The target is a bacterial sarcosine/dimethylglycine N-methyltransferase: MDKEYHSGRKTKKSLIYRLNRRTKEAIDSIEKHFSGSPSLILDLGAADGLMPGMIKNMYPSALCIGVESSKELIETNTDRRITLLHGNANNLTMDSNTVDIVLAAAVIEHMPDPEKFLREAKRALKPHGLIILTSPVPFREKAATMVGHLRDEQHCNEIIYLLISF

The starting design is a 63-residue minibinder: MPEPRIYLNVEIDGETINISVTPAELDALQDPEAEVSVLIDGTDERIGIKRRDIVNANNDRNQ

A model of the two together, with the target as the first chain:
Amino acid sequence: MDKEYHSGRKTKKSLIYRLNRRTKEAIDSIEKHFSGSPSLILDLGAADGLMPGMIKNMYPSALCIGVESSKELIETNTDRRITLLHGNANNLTMDSNTVDIVLAAAVIEHMPDPEKFLREAKRALKPHGLIILTSPVPFREKAATMVGHLRDEQHCNEIIYLLISF
Amino acid sequence: MPEPRIYLNVEIDGETINISVTPAELDALQDPEAEVSVLIDGTDERIGIKRRDIVNANNDRNQ
Repeated sequence: MDKEYHSGRKTKKSLIYRLNRRTKEAIDSIEKHFSGSPSLILDLGAADGLMPGMIKNMYPSALCIGVESSKELIETNTDRRITLLHGNANNLTMDSNTVDIVLAAAVIEHMPDPEKFLREAKRALKPHGLIILTSPVPFREKAATMVGHLRDEQHCNEIIYLLISF
Repeated sequence: MPEPRIYLNVEIDGETINISVTPAELDALQDPEAEVSVLIDGTDERIGIKRRDIVNANNDRNQ
């Protein structure tokens, strides 16, 4: 992710509004599609941890893990209720069928191999788990095509693609 | 059936140790004062760690 974009994120009203909107849509999707209360939520491209922190406010009993490739962004996090790990979302260091929810907000458009990214997220996901993706409008058609391919190959309804207009 | 694991690195006394944890073990580590017995990855040995010992995902672990 762009370092300058994230460094200004906490103080700019328009950026805070977009973050809040993405988080609300993710929570609404969890409430609509996930049975019960999630125990383990993984945020891919978690940046400085603001979104998983807001998710933790809604699901205080859930374990919230963020994976981020920028050590610099991770070091700006002060929310000790979440676990931010320096890692590669294209090669998650966890067993298959581990997490209840994967969140990937505004990250897939920056991945060099978006299909590998989605396959790793699906691998880490438990049966009946959810993948919740958001992407900007200009990336919409490409993201929808990739999600459609994964659903067709795996006959699953675990991938929820959210288009958030700004 | 073995529980799924998450593969992490801890740093203790300047040494990096590769560990694995279940989700329940990682959840217990959310208490910063808790010491949790975790598996040294690739062995049958365990080591007590605290949340502050965790430094990153085990990125060098090939899958």

The site spans a hydrophobic patch on the target's strands (L40, L63, I65, L85), exposed backbone along target T83 to H86, and target loops around R80 and D95. The binder's first strand lies along target T93 to D95, its first helix covers the patch, and its tail runs past target H86. All structures and binding effects here are computed, not measured. Residues belong to the binder unless marked as the target's, and the baseline is the best design so far.

## Step 1: R51K+N56G

Quick sanity check on R51K+N56G: gain, loss, or wash?

Prediction: Gain. Lysine keeps the arginine's hydrogen bonds to the backbone of target R80 and I82 and adds contact with target T83. Tail position 56 only grazes the target either way. Neither mutation can be credited alone, and both enter the baseline.

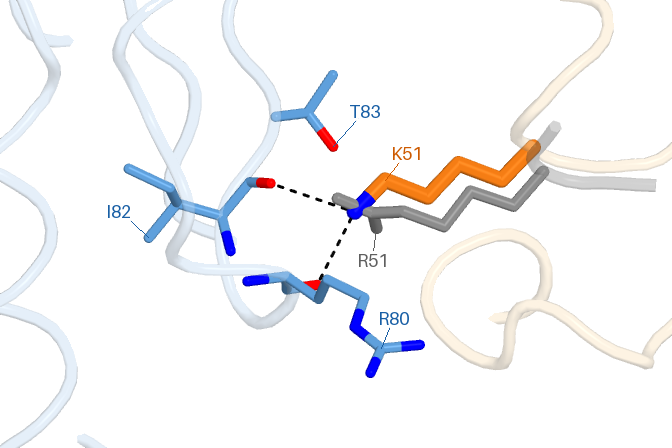
R51K beside target R80, I82 and T83, with the old side chain gray, the new one orange and target residues blue. Only one of the repeated predictions is pictured each time, with dashes for its possible hydrogen bonds; the discussion ignores those that don't recur across predictions.

## Step 2: R5H+L26Y

Is it true that R5H+L26Y would leave binding unaffected?

Prediction: No, binding would drop sharply. Position 5 keeps its backbone bonds to target D95. In the helix, tyrosine trades target L63 for a hydrogen bond to target T83, while I6 loses target M94 and T98. The larger ring may disturb how the binder sits.

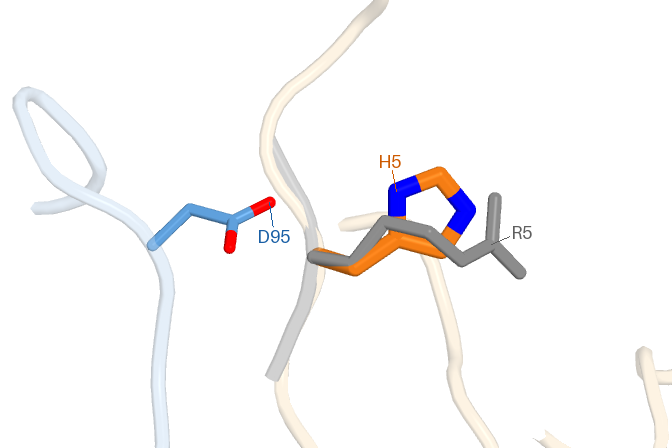
R5H beside target D95.

## Step 3: R5K+N59A

Is R5K+N59A an upgrade?

Prediction: No, a downgrade. K5 still holds target D95 through its backbone, but alanine cannot make N59's side-chain hydrogen bond to the backbone of target H86. That loss is the likelier cause.

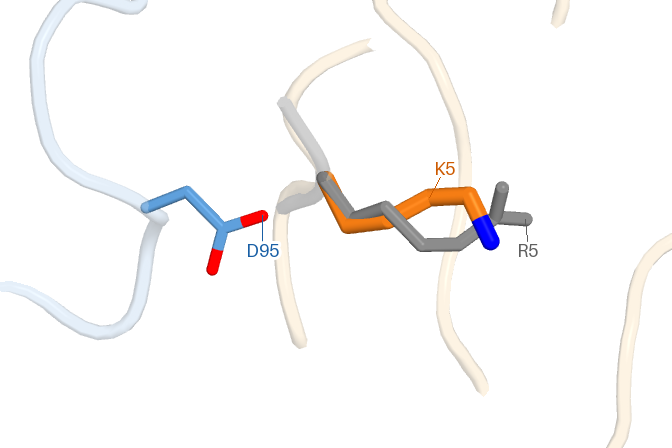
R5K beside target D95.

## Step 4: L26Q+N58D

Quick check on L26Q+N58D: gain, loss, or wash?

Prediction: A large loss. The binder has no reliable modelled placement. Polar glutamine probably suits target L63 and I65 less well than leucine, though the new charge in the tail may contribute.

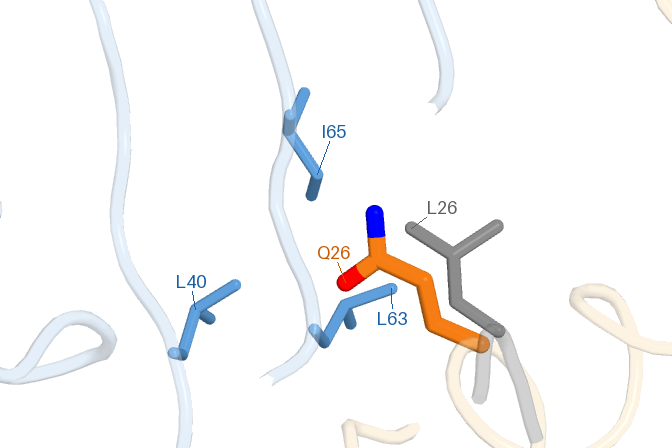
L26Q laid onto the earlier pose, near target L40, L63 and I65.

## Step 5: N58L+N59L

Would N58L+N59L leave binding unaffected?

Prediction: No, binding would fall steeply. The new contacts are unknown because the pose is uncertain. Both tail amides are gone, including the one bonded to target H86, which suggests this stretch needs polar side chains.

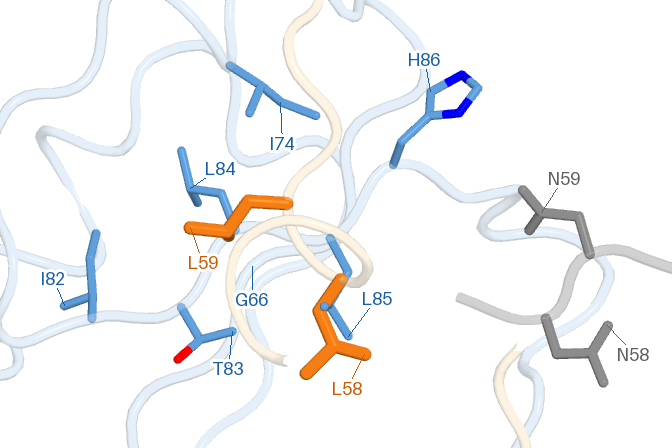
N58L+N59L laid onto the earlier pose, near target I74 and I82 to H86.

## Step 6: E15K+N62D

Is E15K+N62D an upgrade?

Prediction: Yes, an upgrade. Position 15, on the second strand, has no lasting target contact before or after, and position 62 gives up a faint touch on target N91. The contacts do not explain the gain. Both mutations join the baseline.

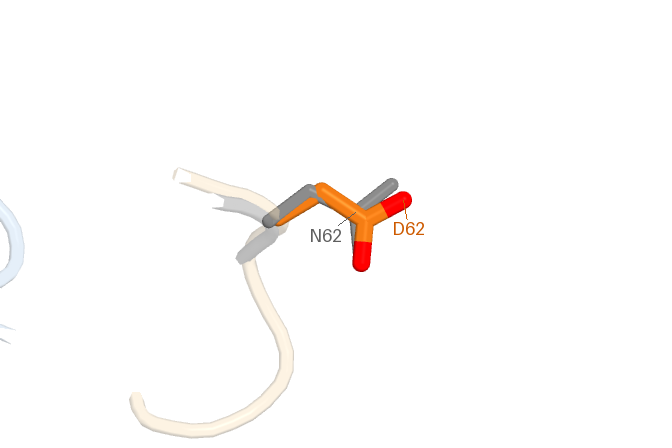
N62D, with no target residue close enough to draw.

## Step 7: I6S+R61E

Quick sanity check on I6S+R61E: gain, loss, or wash?

Prediction: A heavy loss. No dependable pose emerges. I6 normally rests against target M94 and T98, a space that small, polar serine probably cannot fill. R61 only brushes target N91, but its charge reversal could also matter.

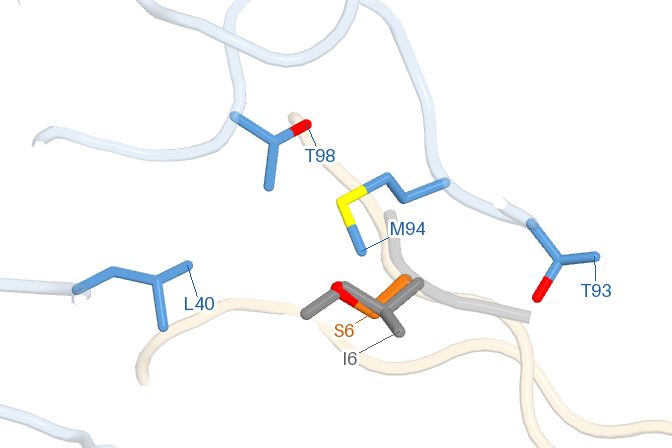
I6S laid onto the earlier pose, near target L40, T93, M94 and T98.

## Step 8: E3I+P23V

Is it true that E3I+P23V would leave binding unaffected?

Prediction: Yes, essentially unaffected. Valine takes over proline's nonpolar contact with target L40, and position 3 stays at the fringe near target D95. Neither mutation is kept.

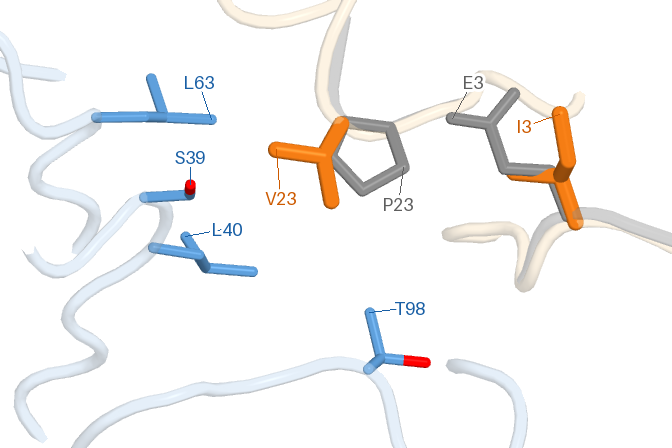
E3I+P23V with target S39, L40, L63 and T98.

## Step 9: G56L+A57F

Is G56L+A57F an upgrade?

Prediction: No, a downgrade. Leucine reaches target K71 and H86, and phenylalanine meets target L85, but K51 loses target R80 and T83. Extra bulk in the tail seems to cost more elsewhere than it earns locally.

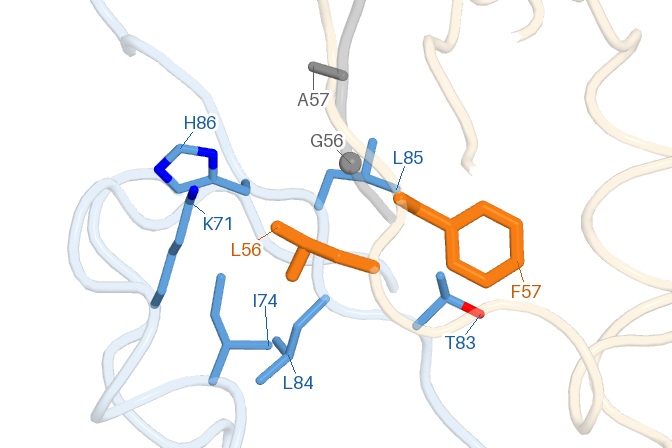
G56L+A57F near target K71, L85 and H86, with the old binder laid onto the new pose.

## Step 10: L26S+G56M

L26S+G56M: gain, loss, or wash?

Prediction: A large loss. The binder cannot be placed with confidence. Serine likely leaves target L63 and I65 poorly covered, while methionine may restrict a loop where glycine bends freely.

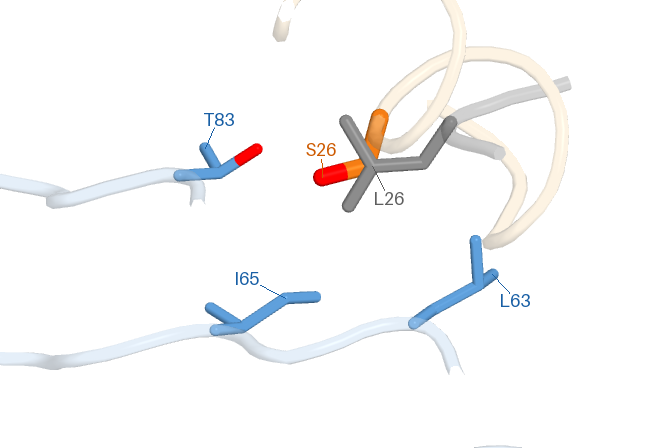
L26S with target L63, I65 and T83.

## Step 11: N9Q+Q30T

Would binding be unaffected by N9Q+Q30T?

Prediction: No, binding would rise. Helix position 30 leaves target L63 and T83 for target R81, while position 9 still has no steady contact. The tail also rearranges: G56 replaces A57 as the backbone partner of target H86, and N58 gains a hydrogen bond to target N77. This arrangement may explain the gain. Both mutations enter the baseline.

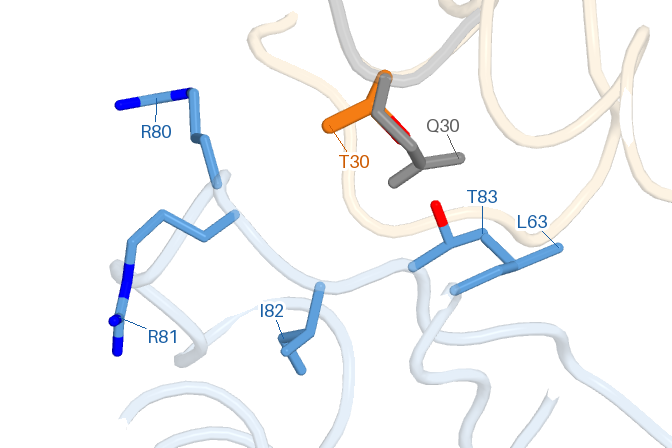
Q30T with target L63 and R80 to T83.

## Step 12: I54L+D60E

Is I54L+D60E an upgrade?

Prediction: No, a major downgrade. D60 forms a salt bridge with target R80 in the baseline, whereas the longer glutamate lies against target G87. Position 54 stays peripheral, but the bonds from G56 to target H86 and from N58 to target N77 disappear. Even conservative swaps appear able to unsettle the tail.

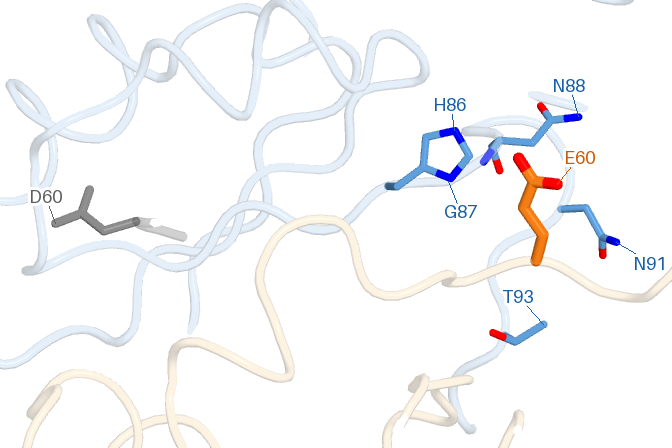
D60E near target H86, G87 and N88, with the old binder laid onto the new pose.

## Step 13: P4Y+D27M

Quick check on P4Y+D27M: gain, loss, or wash?

Prediction: Loss. Tyrosine adds contact with target D95 and N97, and methionine with target A62. However, I6 loses target T98 and T30 loses target R81, so the larger side chains may displace more useful contacts.

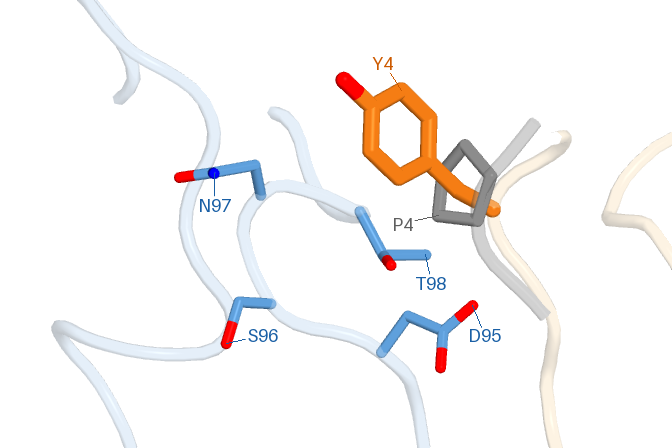
P4Y beside target D95 to T98.

## Step 14: G56L+N58L

Is it true that G56L+N58L would leave binding unaffected?

Prediction: No, binding would drop sharply. In the baseline, N58 hydrogen-bonds to target N77 and the backbone of target I82 and L84. Leucine has no side-chain amide and instead meets target L42, V67 and M94 in a shifted pose. Position 56 also loses its bond to target H86. The new hydrophobic contacts apparently cannot replace this polar network.

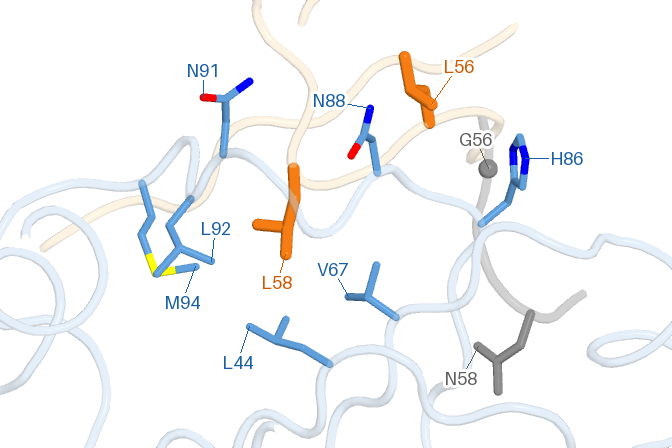
G56L+N58L near target V67, H86 and M94, with the old binder laid onto the new pose.

## Step 15: Y7F+N58S

Is Y7F+N58S an upgrade?

Prediction: No, a severe downgrade. Phenylalanine preserves the strand's backbone bonds and ring contacts but lacks the hydroxyl that bonds to target D95. Serine gives up N58's network and sits against target T93. Either loss could be responsible.

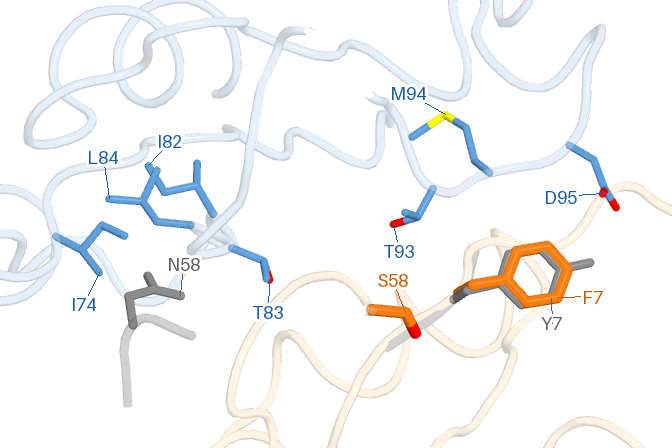
Y7F+N58S with target I82 to L84 and T93 to D95.

## Step 16: K51R+Q63R

Quick sanity check on K51R+Q63R: gain, loss, or wash?

Prediction: Wash. R51 hydrogen-bonds to target T83 and the backbone of target I82, where lysine now simply leans on target T83. Position 63 has no stable contact either way. Both long, basic side chains seem acceptable at 51, and the baseline stays unchanged.

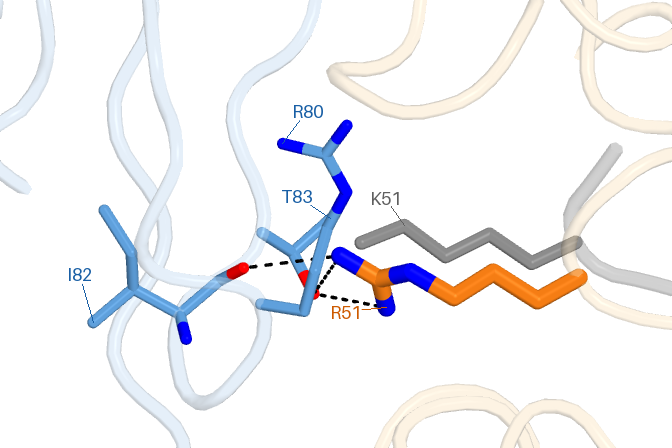
K51R beside target R80, I82 and T83.

## Step 17: L26F+D60L

Would L26F+D60L leave binding unaffected?

Prediction: No, binding would fall steeply. Phenylalanine keeps target L63 and I65 and adds target T83 and L85. Uncharged L60 cannot bridge to target R80, and the tail loses its bonds from G56 to target H86 and from N58 to target N77. The missing charge is a plausible cause, though the larger ring may share the blame.

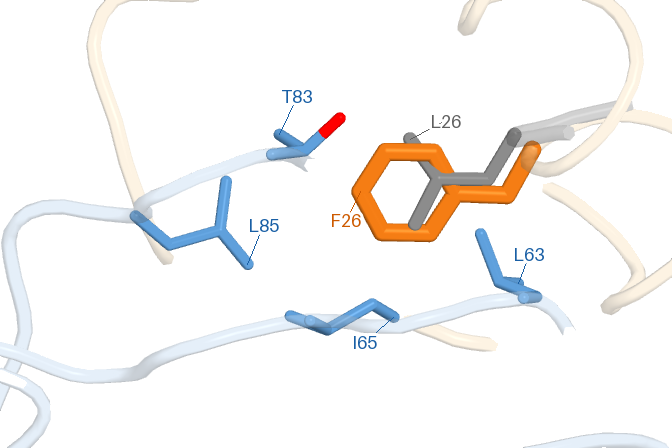
L26F with target L63, I65, T83 and L85.

## Step 18: Y7K+A57E

Is Y7K+A57E an upgrade?

Prediction: No, a large downgrade. Lysine keeps the backbone bonds to target T93 but loses tyrosine's side-chain contacts along target T93 to D95. The pose shifts, with E57 bonding to the backbone of target H86, N88 and T93 while N58 leaves target N77. Both the missing ring and the displaced tail may hurt.

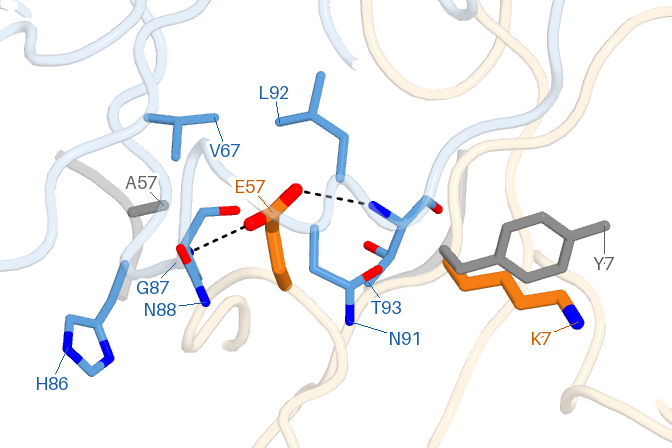
Y7K+A57E near target H86, N88 and T93, with the old binder laid onto the new pose.

## The resulting design

The best design comes from step 11 and carries N9Q+E15K+Q30T+R51K+N56G+N62D: MPEPRIYLQVEIDGKTINISVTPAELDALTDPEAEVSVLIDGTDERIGIKKRDIVGANNDRDQ

It is predicted to bind far better than the start, with a confidently modelled interface.

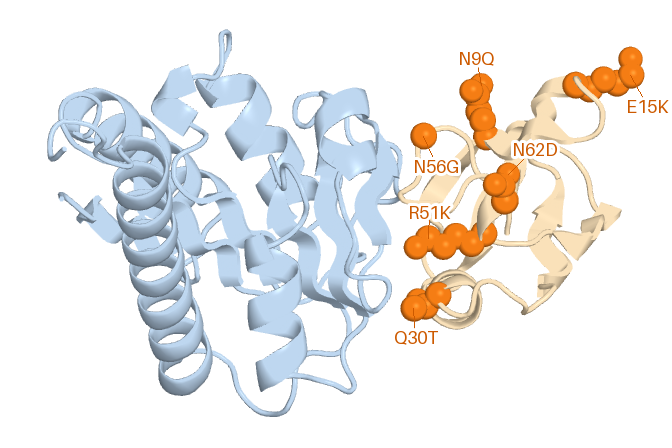
The final complex, with the target pale blue, the binder pale orange and side chains that differ from the start as orange spheres.

## What this target wants

Because the mutations come in pairs, preferences at single positions are inferences. On the first strand, the predictions favor hydrophobic I6 against target M94 and T98, and Y7 with both ring and hydroxyl along target T93 to D95. L8, never varied, covers target L85. In the helix they favor leucine at 26 over target L63 and I65, with threonine at 30 beside target R81. Position 23 tolerates proline or valine, and 51 lysine or arginine.

In the tail, the predictions favor a precise polar fit: small G56 pairing with the backbone of target H86, N58's amide bonding to target N77 and nearby backbone, and D60 bridging to target R80. They disfavor polar or aromatic replacements at 26, a small polar residue at 6, bulk at 56 and 57, and replacing N58, N59 or D60. Added contacts tend not to pay when they displace those already holding the strand, helix and tail.